# Tuning a nanobody against a stress-response A/B barrel protein

The starting design is a 125-residue nanobody directed at a stress-response A/B barrel domain-containing protein from Bacillota, possibly one domain of the full protein. All structures and binding outcomes here are computed, and none comes from an assay.

Target sequence: MIRHVVMWKFRPGTEAEQNRFFEGLRGLQGVIPQLLRCEVAVNVGKGNYDAVLVSDFASLQDLETYKNDPRHKAVSALCKSIREDRVAVDYEF

Starting nanobody: QVQLVESGGGVVQPGRSLRLSCAASGSTSDIEIMGWYRQAPGKQRELVASIVIAISYTNYADSVKGRFTISRDNSKNTMYLQMNSLKPEDTAVYYCYAIADAGGSPDSEGYEKYWGQGTQVTVSS

The two are predicted to dock like this:
């Protein structure tokens, strides 16, 4: 299985858009079949990044299918409008 | 590739209105977001307004809410910024920007940012 981990840093003053984005991501679970698990959390510490996604897929191919789903693309576009940085790691487990 | 051309800037008195236009050309079907940034002399570029096209979601900087309106004409690939009740602090170079989907890269969100050359807006008495 593949775990897809993403962290973002957002433009200051975009908390409403951030929350809409997080709810959009959570709403894809049970809708996009390839998305087996979705956890979105806000950083409560004094770290560099503002939030994290942890998501699970059966394979890298399933991750790619999920990324290209129009429903995911619509949610991702909102993130693109407010994020300043994105890092990601995909690993096997 | 996407090219962006702004127009509609100028010099106006406080309280007056201007409408900026941004014409997009090239691979416009991949555009996901369009919007406006501005940069005043000696300041950093700041977001003014944006629209997430697929969901028609608009966002405005607090300083322009209620005065500025972003809109789009899909048939002409043109975005507009209606600027009402202009103030001296709105004086800046206004940049159109777009974010386009760059395709299905498996290891990153494939997207590209495009900027226009800017149009000057000056609000002075």
């Amino acid at each position: 299985m593949i775990r897809h981990v993403v962290m973002w840093k957002f433009r200051p003053g975009t908390e409403a858009e951030q929350n809409r984005f997080f709810e959009g991501l959570r709403g894809l679970q049970g809708v996009i079949p390839q998305l087996l698990r979705c956890e979105v959390a806000v950083n409560v510490g004094k770290g560099n990044y503002d939030a994290v996604l942890v998501s699970d897929f059966a394979s890298l191919q399933d991750l790619e299918t999920y990324k290209n789903d129009p429903r995911h693309k619509a949610v991702s576009a909102l993130c693109k409008s407010i994020r300043e940085d994105r890092v990601a790691v995909d690993y096997e487990f | 590739q996407v090219q962006l051309v702004e127009s509609g800037g100028g010099v106006v008195q406080p309280g007056r209105s201007l409408r900026l236009s941004c014409a997009a050309s090239g691979s416009t079907s991949d555009i996901e977001i369009m919007g406006w940034y501005r940069q005043a002399p000696g300041k950093q570029r700041e977001l003014v307004a944006s629209i997430v096209i697929a969901i028609s979601y608009t966002n405005y900087a607090d300083s322009v809410k209620g005065r500025f309106t972003i809109s789009r004409d899909n048939s002409k690939n043109t975005m507009y910024l209606q600027m009402n009740s202009l103030k001296p602090e709105d004086t800046a170079v206004y940049y159109c920007y777009a974010i386009a989907d760059a395709g299905g890269s498996p290891d990153s969100e494939g997207y590209e940012k495009y900027w226009g050359q800017g149009t000057q807006v000056t609000v002075s008495s």

Residues are numbered sequentially along each chain, without an antibody numbering scheme.

The nanobody sits on a largely helical, positively charged surface. In CDR1, E32 and I33 cover target A77, K80 and S81. In CDR2, V52, Y57 and N59 span target A77, L78, E17 and R20, while framework L47 meets target R11. In CDR3, D101 and E109 pair with target K73, R83 and R86, and I99 and Y111 lie against target K80.

Each mutant is made from, and compared with, the best design so far, called the parent.

## Y57L/S105P

Y57 in CDR2 rests against target E17, R20 and L78, while S105 in CDR3 only grazes target E64. With Y57L/S105P in place, the target is predicted to be engaged worse than by the parent.

The mutant has no reliable pose, so its contacts are unknown. Leucine may cover less than the tyrosine ring, or proline may distort the loop.

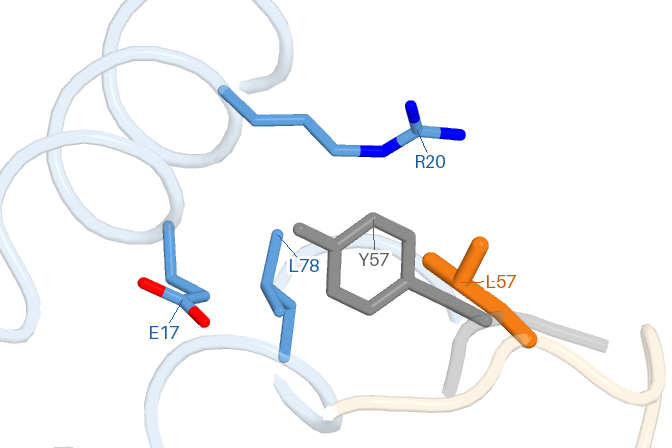
Y57L overlaid on the parent's pose near target E17, R20 and L78, with the old side chain gray, the new one orange and target residues blue. Each close-up shows one of several predicted models, with close polar atoms joined by dashes; the text counts only contacts that most of the models share.

## I33Y/D101W/G110D

I33 contacts target A77, K80 and S81, D101 forms a salt bridge with target K73, and G110 brushes target K80. The prediction for I33Y/D101W/G110D is that binding is down.

Again the pose is uncertain. Tyrosine may crowd the helix, and tryptophan cannot replace a charge pair, but the effects are inseparable.

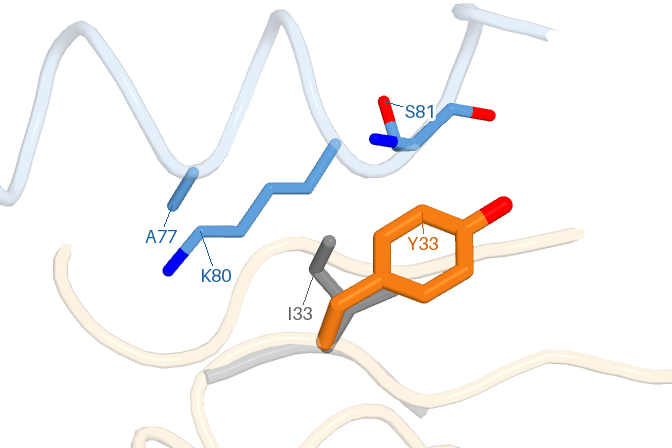
I33Y overlaid on the parent's pose beside target A77, K80 and S81.

## N59Q/E109D

N59 hydrogen-bonds to target E17. E109 hydrogen-bonds to target S76 and forms salt bridges with target R83 and R86. The N59Q/E109D mutant is predicted to engage the target more strongly than the parent, and both mutations are carried forward.

Q59 still touches target E17 and now hydrogen-bonds to target R11 and S81, plausibly through its longer reach. Y57 gains a hydrogen bond to target E17, while I33 leaves target A77. D109 holds no persistent contact in this model, so the contacts do not explain its part.

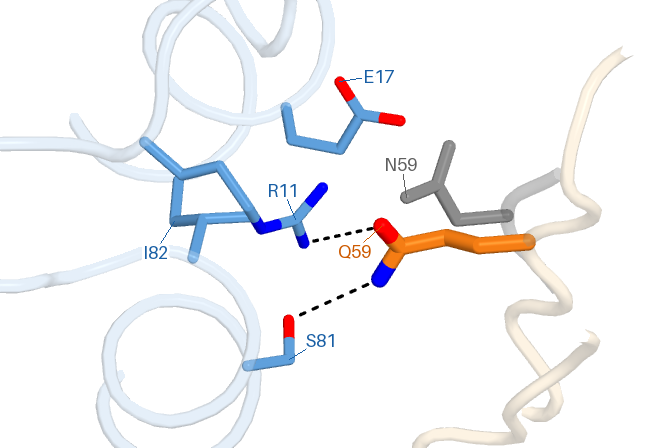
N59Q among target R11, E17, S81 and I82.

## I33V/I55L

I33 now touches target K80 and S81, and I55 in CDR2 touches target L78. With I33V/I55L in place, modelled engagement is better than the parent's, and this becomes the new parent.

V33 settles against target A77 and S81, and L55 reaches target A74 as well as L78. Both remain hydrophobic, so the gain probably reflects shape: small alanines on a helix leave room for closely fitted aliphatic side chains.

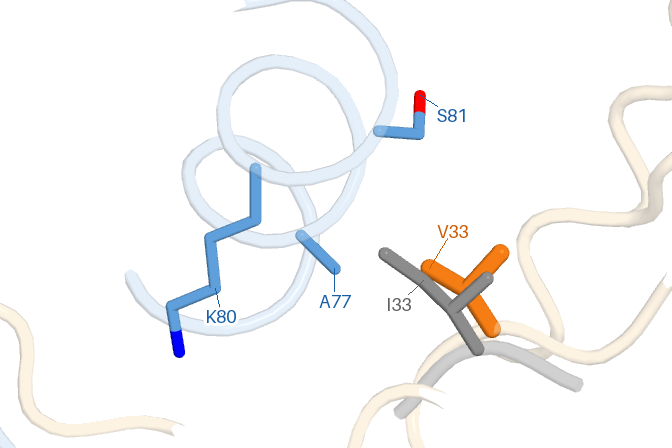
I33V beside target A77, K80 and S81.

## I99L/S108P/G110E

In CDR3, I99 lies against target K80, S108 skims target K67 and R86, and G110 skims target K80. The computed call for I99L/S108P/G110E is that binding is up, and all three are kept.

L99 stays on target K80. P108 nestles against target K67, N68 and K73, and the backbones of P108 and E110 hydrogen-bond to target K80. E110 also pairs with target R86. D109 gains a salt bridge to target K67 and trades one with target R83 for a backbone hydrogen bond. Proline may hold the loop in a shape that presents its acids to this basic patch, though no mutation is isolated.

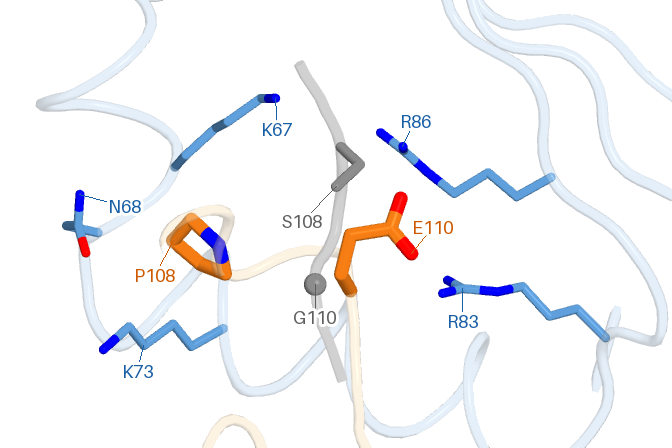
S108P/G110E near target K67, N68, K73, R83 and R86, with the old binder overlaid on the new pose.

## E32R/Y57K/Y111Q

E32 touches target A77 and pairs with target K80. Y57 sits on target E17, R20 and L78, and Y111 on target K80 and R83. The E32R/Y57K/Y111Q mutant is expected to engage the target far less strongly than the parent.

No dependable pose emerges. Placing positive charges near target K80 and R20 while removing both aromatic rings is a likely cause.

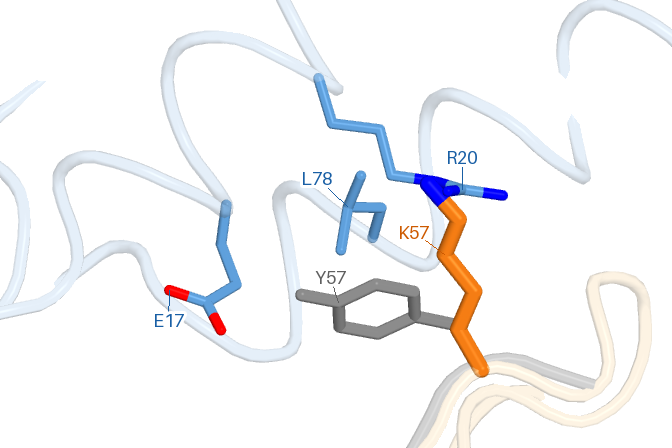
Y57K overlaid on the parent's pose near target E17, R20 and L78.

## D109T/Y111W

In this parent, D109 pairs with target K67 and R86 and hydrogen-bonds to target H72, S76 and, through the backbone, R83. Y111 leans on target K80 and R83. With D109T/Y111W in place, predicted engagement is worse than the parent's.

W111 keeps the tyrosine's contacts. T109 hydrogen-bonds to target R83 and R86 but cannot form salt bridges, and E110 loses its pairing with target R86. The missing charge is the likelier culprit.

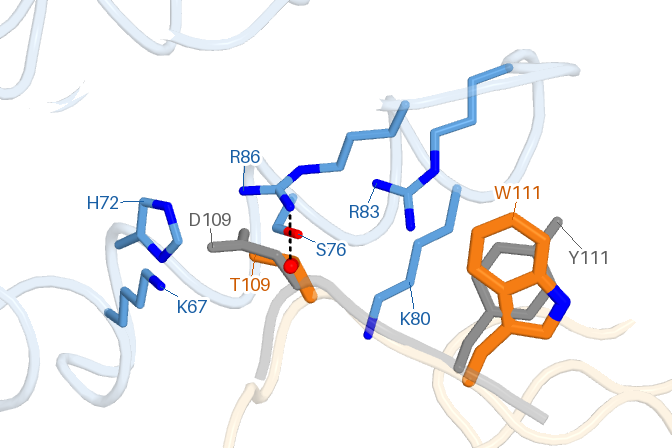
D109T/Y111W with target K67, H72, S76, K80, R83 and R86.

## V33A/Y57H

V33 contacts target A77 and S81, while Y57 hydrogen-bonds to target E17 and covers target R20 and L78. For V33A/Y57H, predicted binding is sharply down.

H57 preserves those contacts and adds a hydrogen bond to target R20, and L99 reaches target S81. However, A33 has no lasting contact, and E110 loses target R86. Alanine is probably too short to fill the valine's space, although histidine may also cost something.

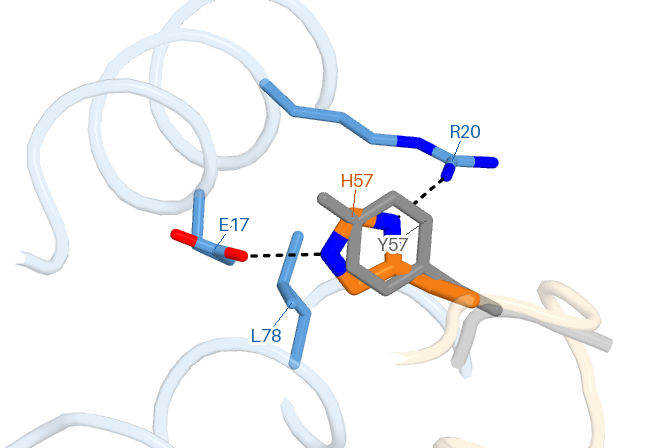
Y57H beside target E17, R20 and L78.

## V52I/L55W/Y111K

V52 touches target A77 and L78, L55 touches target A74 and L78, and Y111 meets target K80 and R83. The V52I/L55W/Y111K mutant is modelled as engaging the target much less strongly than the parent.

Its placement is unresolved. The larger CDR2 residues may overfill the space along the helix, and K111 would face like charges.

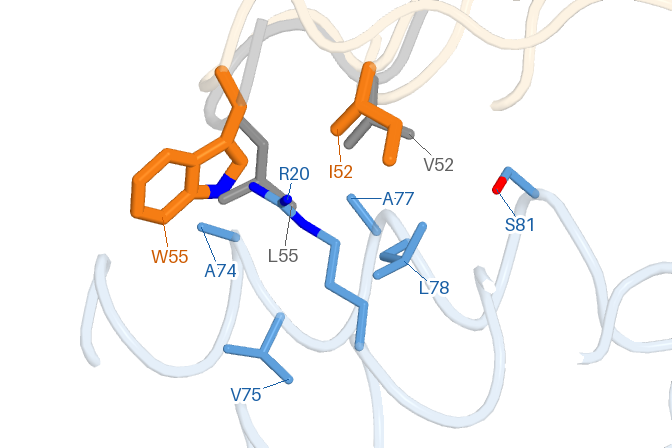
V52I/L55W overlaid on the parent's pose near target R20, A74, V75, A77, L78 and S81.

## V33I/E110P

V33 sits against target A77 and S81. E110 makes a backbone hydrogen bond to target K80 and a salt bridge to target R86. With V33I/E110P in place, the target is predicted to be engaged far worse than by the parent.

I33 shifts from target A77 to K80, and P110 only grazes target K80. P108 and D109 both lose target K67, and P108 loses its bond to target K80, although D109 gains a salt bridge with target R83. Proline at 110 removes a charge and constrains the backbone, which may unsettle the neighbouring residues.

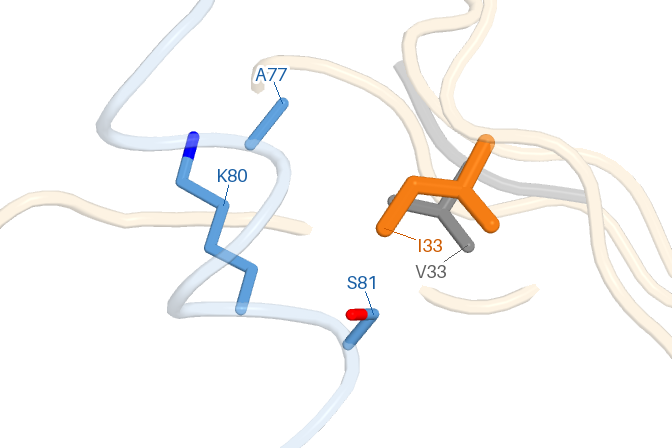
V33I beside target A77, K80 and S81.

## A54R/P108F

A54 in CDR2 touches target A74. P108 fits against target K67, N68 and K73, with its backbone bonded to target K80. The call for A54R/P108F is that computed binding is far down.

R54 still touches target A74, but F108 only brushes target K67 and R86. D109 loses target K67, and E110 loses target K80 and R86. This spreading loss suggests that proline supports the loop's shape, though the added positive charge may contribute.

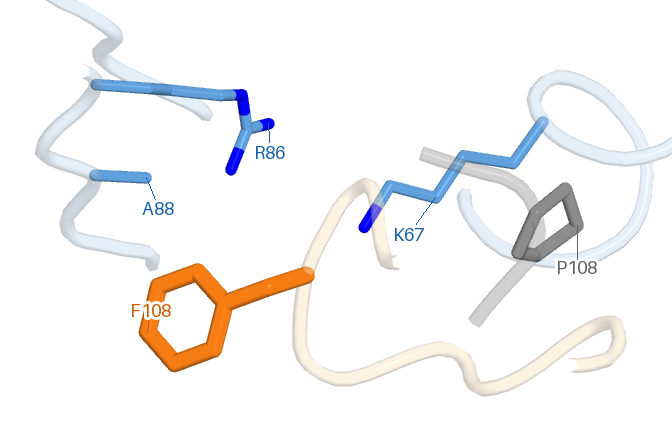
P108F near target K67, R86 and A88, with the old binder overlaid on the new pose.

## P108N/Y111Q

P108 lies against target K67, N68 and K73, and Y111 against target K80 and R83. The P108N/Y111Q mutant is predicted to engage the target far less strongly than the parent.

N108 makes only glancing contact with target N68 and K80, and Q111 retains just target K80. D109 loses target S76, and E110 loses target R86. Flexible amides seem poor substitutes for these rings.

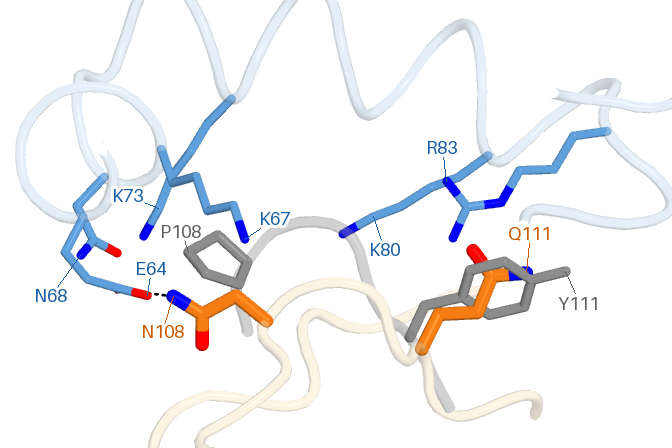
P108N/Y111Q with target E64, K67, N68, K73, K80 and R83.

## L55M/D109G

L55 contacts target A74 and L78, and D109 links target K67, H72, S76, R83 and R86. With L55M/D109G in place, engagement is expected to be worse than the parent's.

M55 keeps the leucine's contacts and adds target R20. G109 retains only the backbone bond to target R83, while D107 loses a salt bridge to target K67 and E110 its bond to target K80. Removing the aspartate probably outweighs anything methionine adds.

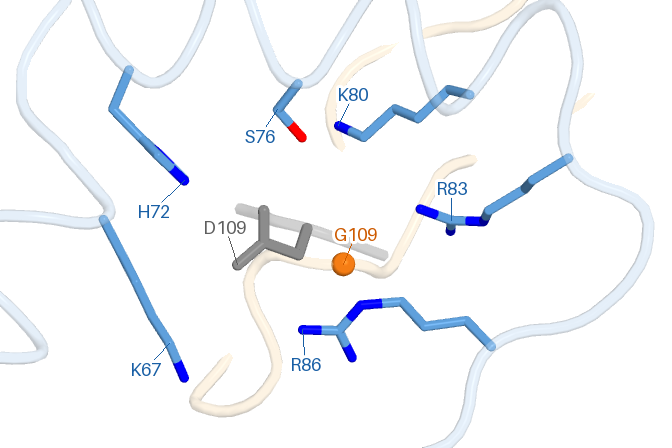
D109G among target K67, H72, S76, K80, R83 and R86.

## D101E/G103P

By this stage D101 only skims target K73, and G103, also in CDR3, has no regular target contact. For D101E/G103P, predicted binding is up, and both mutations pass into the parent.

E101 forms a salt bridge with target K73, presumably because its extra methylene closes the gap. P103 stays clear of the target. It may stiffen the loop, but the contacts cannot show that.

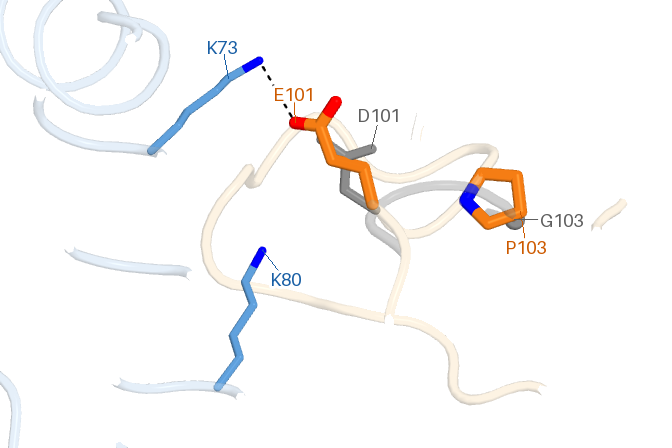
D101E/G103P near target K73 and K80.

## E32D/Y111P

E32 touches target A77 and pairs with target K80, while Y111 rests on target K80 and R83. The E32D/Y111P mutant is computed to engage the target much less strongly than the parent.

D32 preserves the glutamate's contacts, but P111 gives up target R83. Elsewhere L55 loses target A74, P108 loses target N68, and D109 loses target K67. The proline is the more plausible cause, since it removes the aromatic face and restricts the backbone.

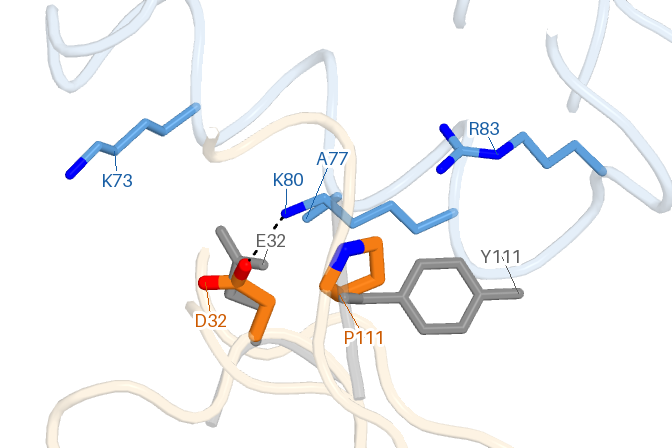
E32D/Y111P with target K73, A77, K80 and R83.

## D109E/Y111A

D109 pairs with target K67 and R86 and hydrogen-bonds to target S76 and R83. Y111 covers target K80 and R83. With D109E/Y111A in place, modelled engagement is worse than the parent's.

E109 gains a hydrogen bond to target H72 and a salt bridge to target R83 but loses target K67. A111 touches only target K80, and E110 loses its backbone bond there. The longer acid may displace the loop, and alanine offers little surface.

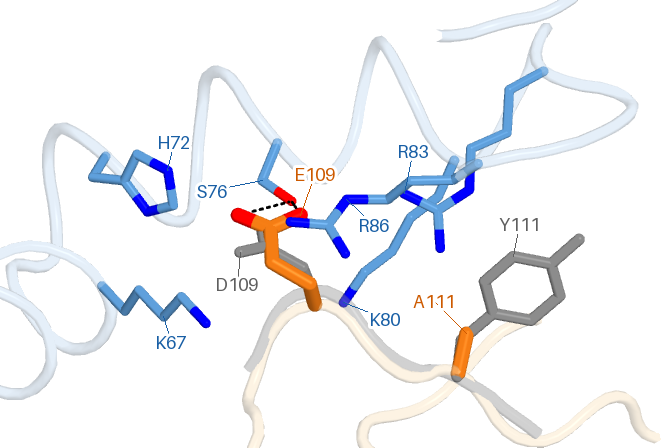
D109E/Y111A with target K67, H72, S76, K80, R83 and R86.

## V52Y/Y57N

V52 sits on target A77 and L78, and Y57 on target E17, R20 and L78. The prediction for V52Y/Y57N is that binding is steeply down.

The mutant cannot be placed with confidence. Tyrosine may be too bulky at 52, and asparagine too small at 57.

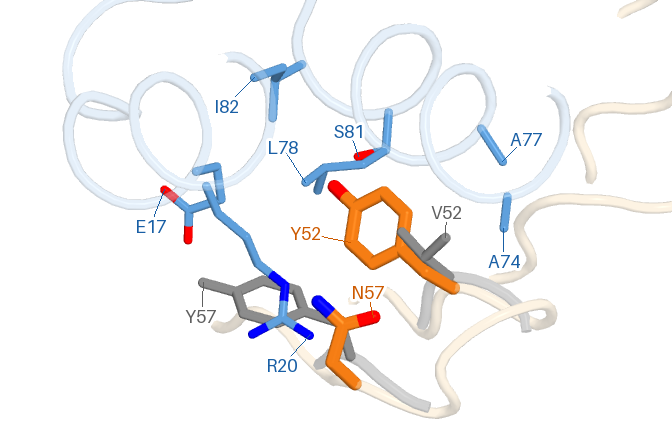
V52Y/Y57N overlaid on the parent's pose near target E17, R20, A74, A77, L78, S81 and I82.

## Y57N/D109E

Y57 hydrogen-bonds to target E17 and covers target R20 and L78, while D109 bridges target K67 and R86. The Y57N/D109E mutant is predicted to engage the target less strongly than the parent.

N57 merely brushes target R20 and L78. E109 again swaps the salt bridge with target K67 for one with R83, and E110 again loses target K80. That repeat suggests side-chain length matters at 109 even when charge is conserved.

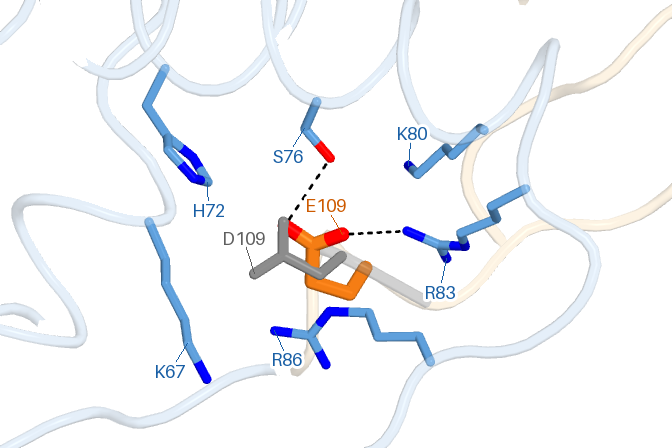
D109E among target K67, H72, S76, K80, R83 and R86.

## E32Q/Y57K/D109Y

E32 pairs with target K80, Y57 lies across target E17, R20 and L78, and D109 pairs with target K67 and R86. With E32Q/Y57K/D109Y in place, predicted engagement is far worse than the parent's.

Q32 reduces its salt bridge to a hydrogen bond, and K57 makes no stable contact. Y109 lies against target K67, H72 and R86, with hydrogen bonds to H72 and R83 but no charge pairing. P108, E110 and Y111 also shed contacts. Lost charge complementarity and the missing ring at 57 probably both contribute.

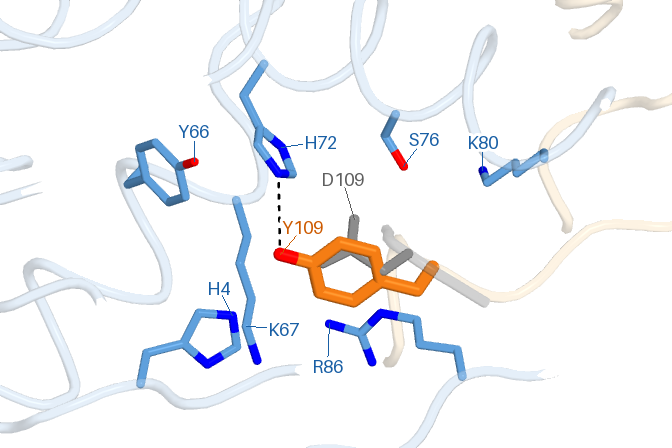
D109Y with target H4, Y66, K67, H72, S76, K80 and R86.

## The final design

The best design overall is the D101E/G103P mutant, which carries I33V/I55L/N59Q/I99L/D101E/G103P/S108P/E109D/G110E relative to the start. Its modelled interface is confident, and it is predicted to bind far better than the starting nanobody.

Final nanobody: QVQLVESGGGVVQPGRSLRLSCAASGSTSDIEVMGWYRQAPGKQRELVASIVIALSYTQYADSVKGRFTISRDNSKNTMYLQMNSLKPEDTAVYYCYALAEAPGSPDPDEYEKYWGQGTQVTVSS

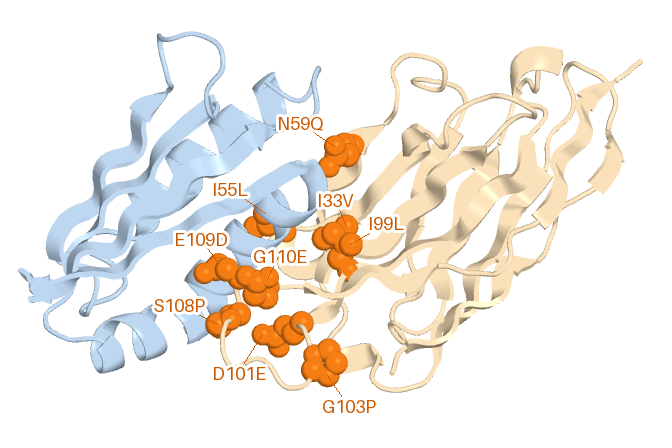
The final complex, with the target pale blue, the binder pale orange and the side chains that differ from the start as orange spheres.

## What this target wants from a binder

Along target A74, A77, L78 and S81, the predictions favor modest aliphatic side chains: the binder's V33, V52, A54 and L55. Beside them, they favor tyrosine at 57 to span target E17, R20 and L78, and glutamine at 59 to reach target R11 and S81.

On the basic patch they favor acids of suitable length: E32 for target K80, E101 for target K73, D107 for target K67, and D109 between target K67 and R86. P108 and E110 bond to target K80 through their backbones, while L99 lies against that lysine and Y111 covers both it and target R83.

The predictions argue against adding positive charge, removing the acid at 109, crowding the helix or shrinking V33, and against replacing Y57, P108 or Y111. Proline suits position 108 and is accommodated at 103, but appears disruptive at 110 and 111. Because every mutant combines mutations, these preferences for individual positions remain inferences.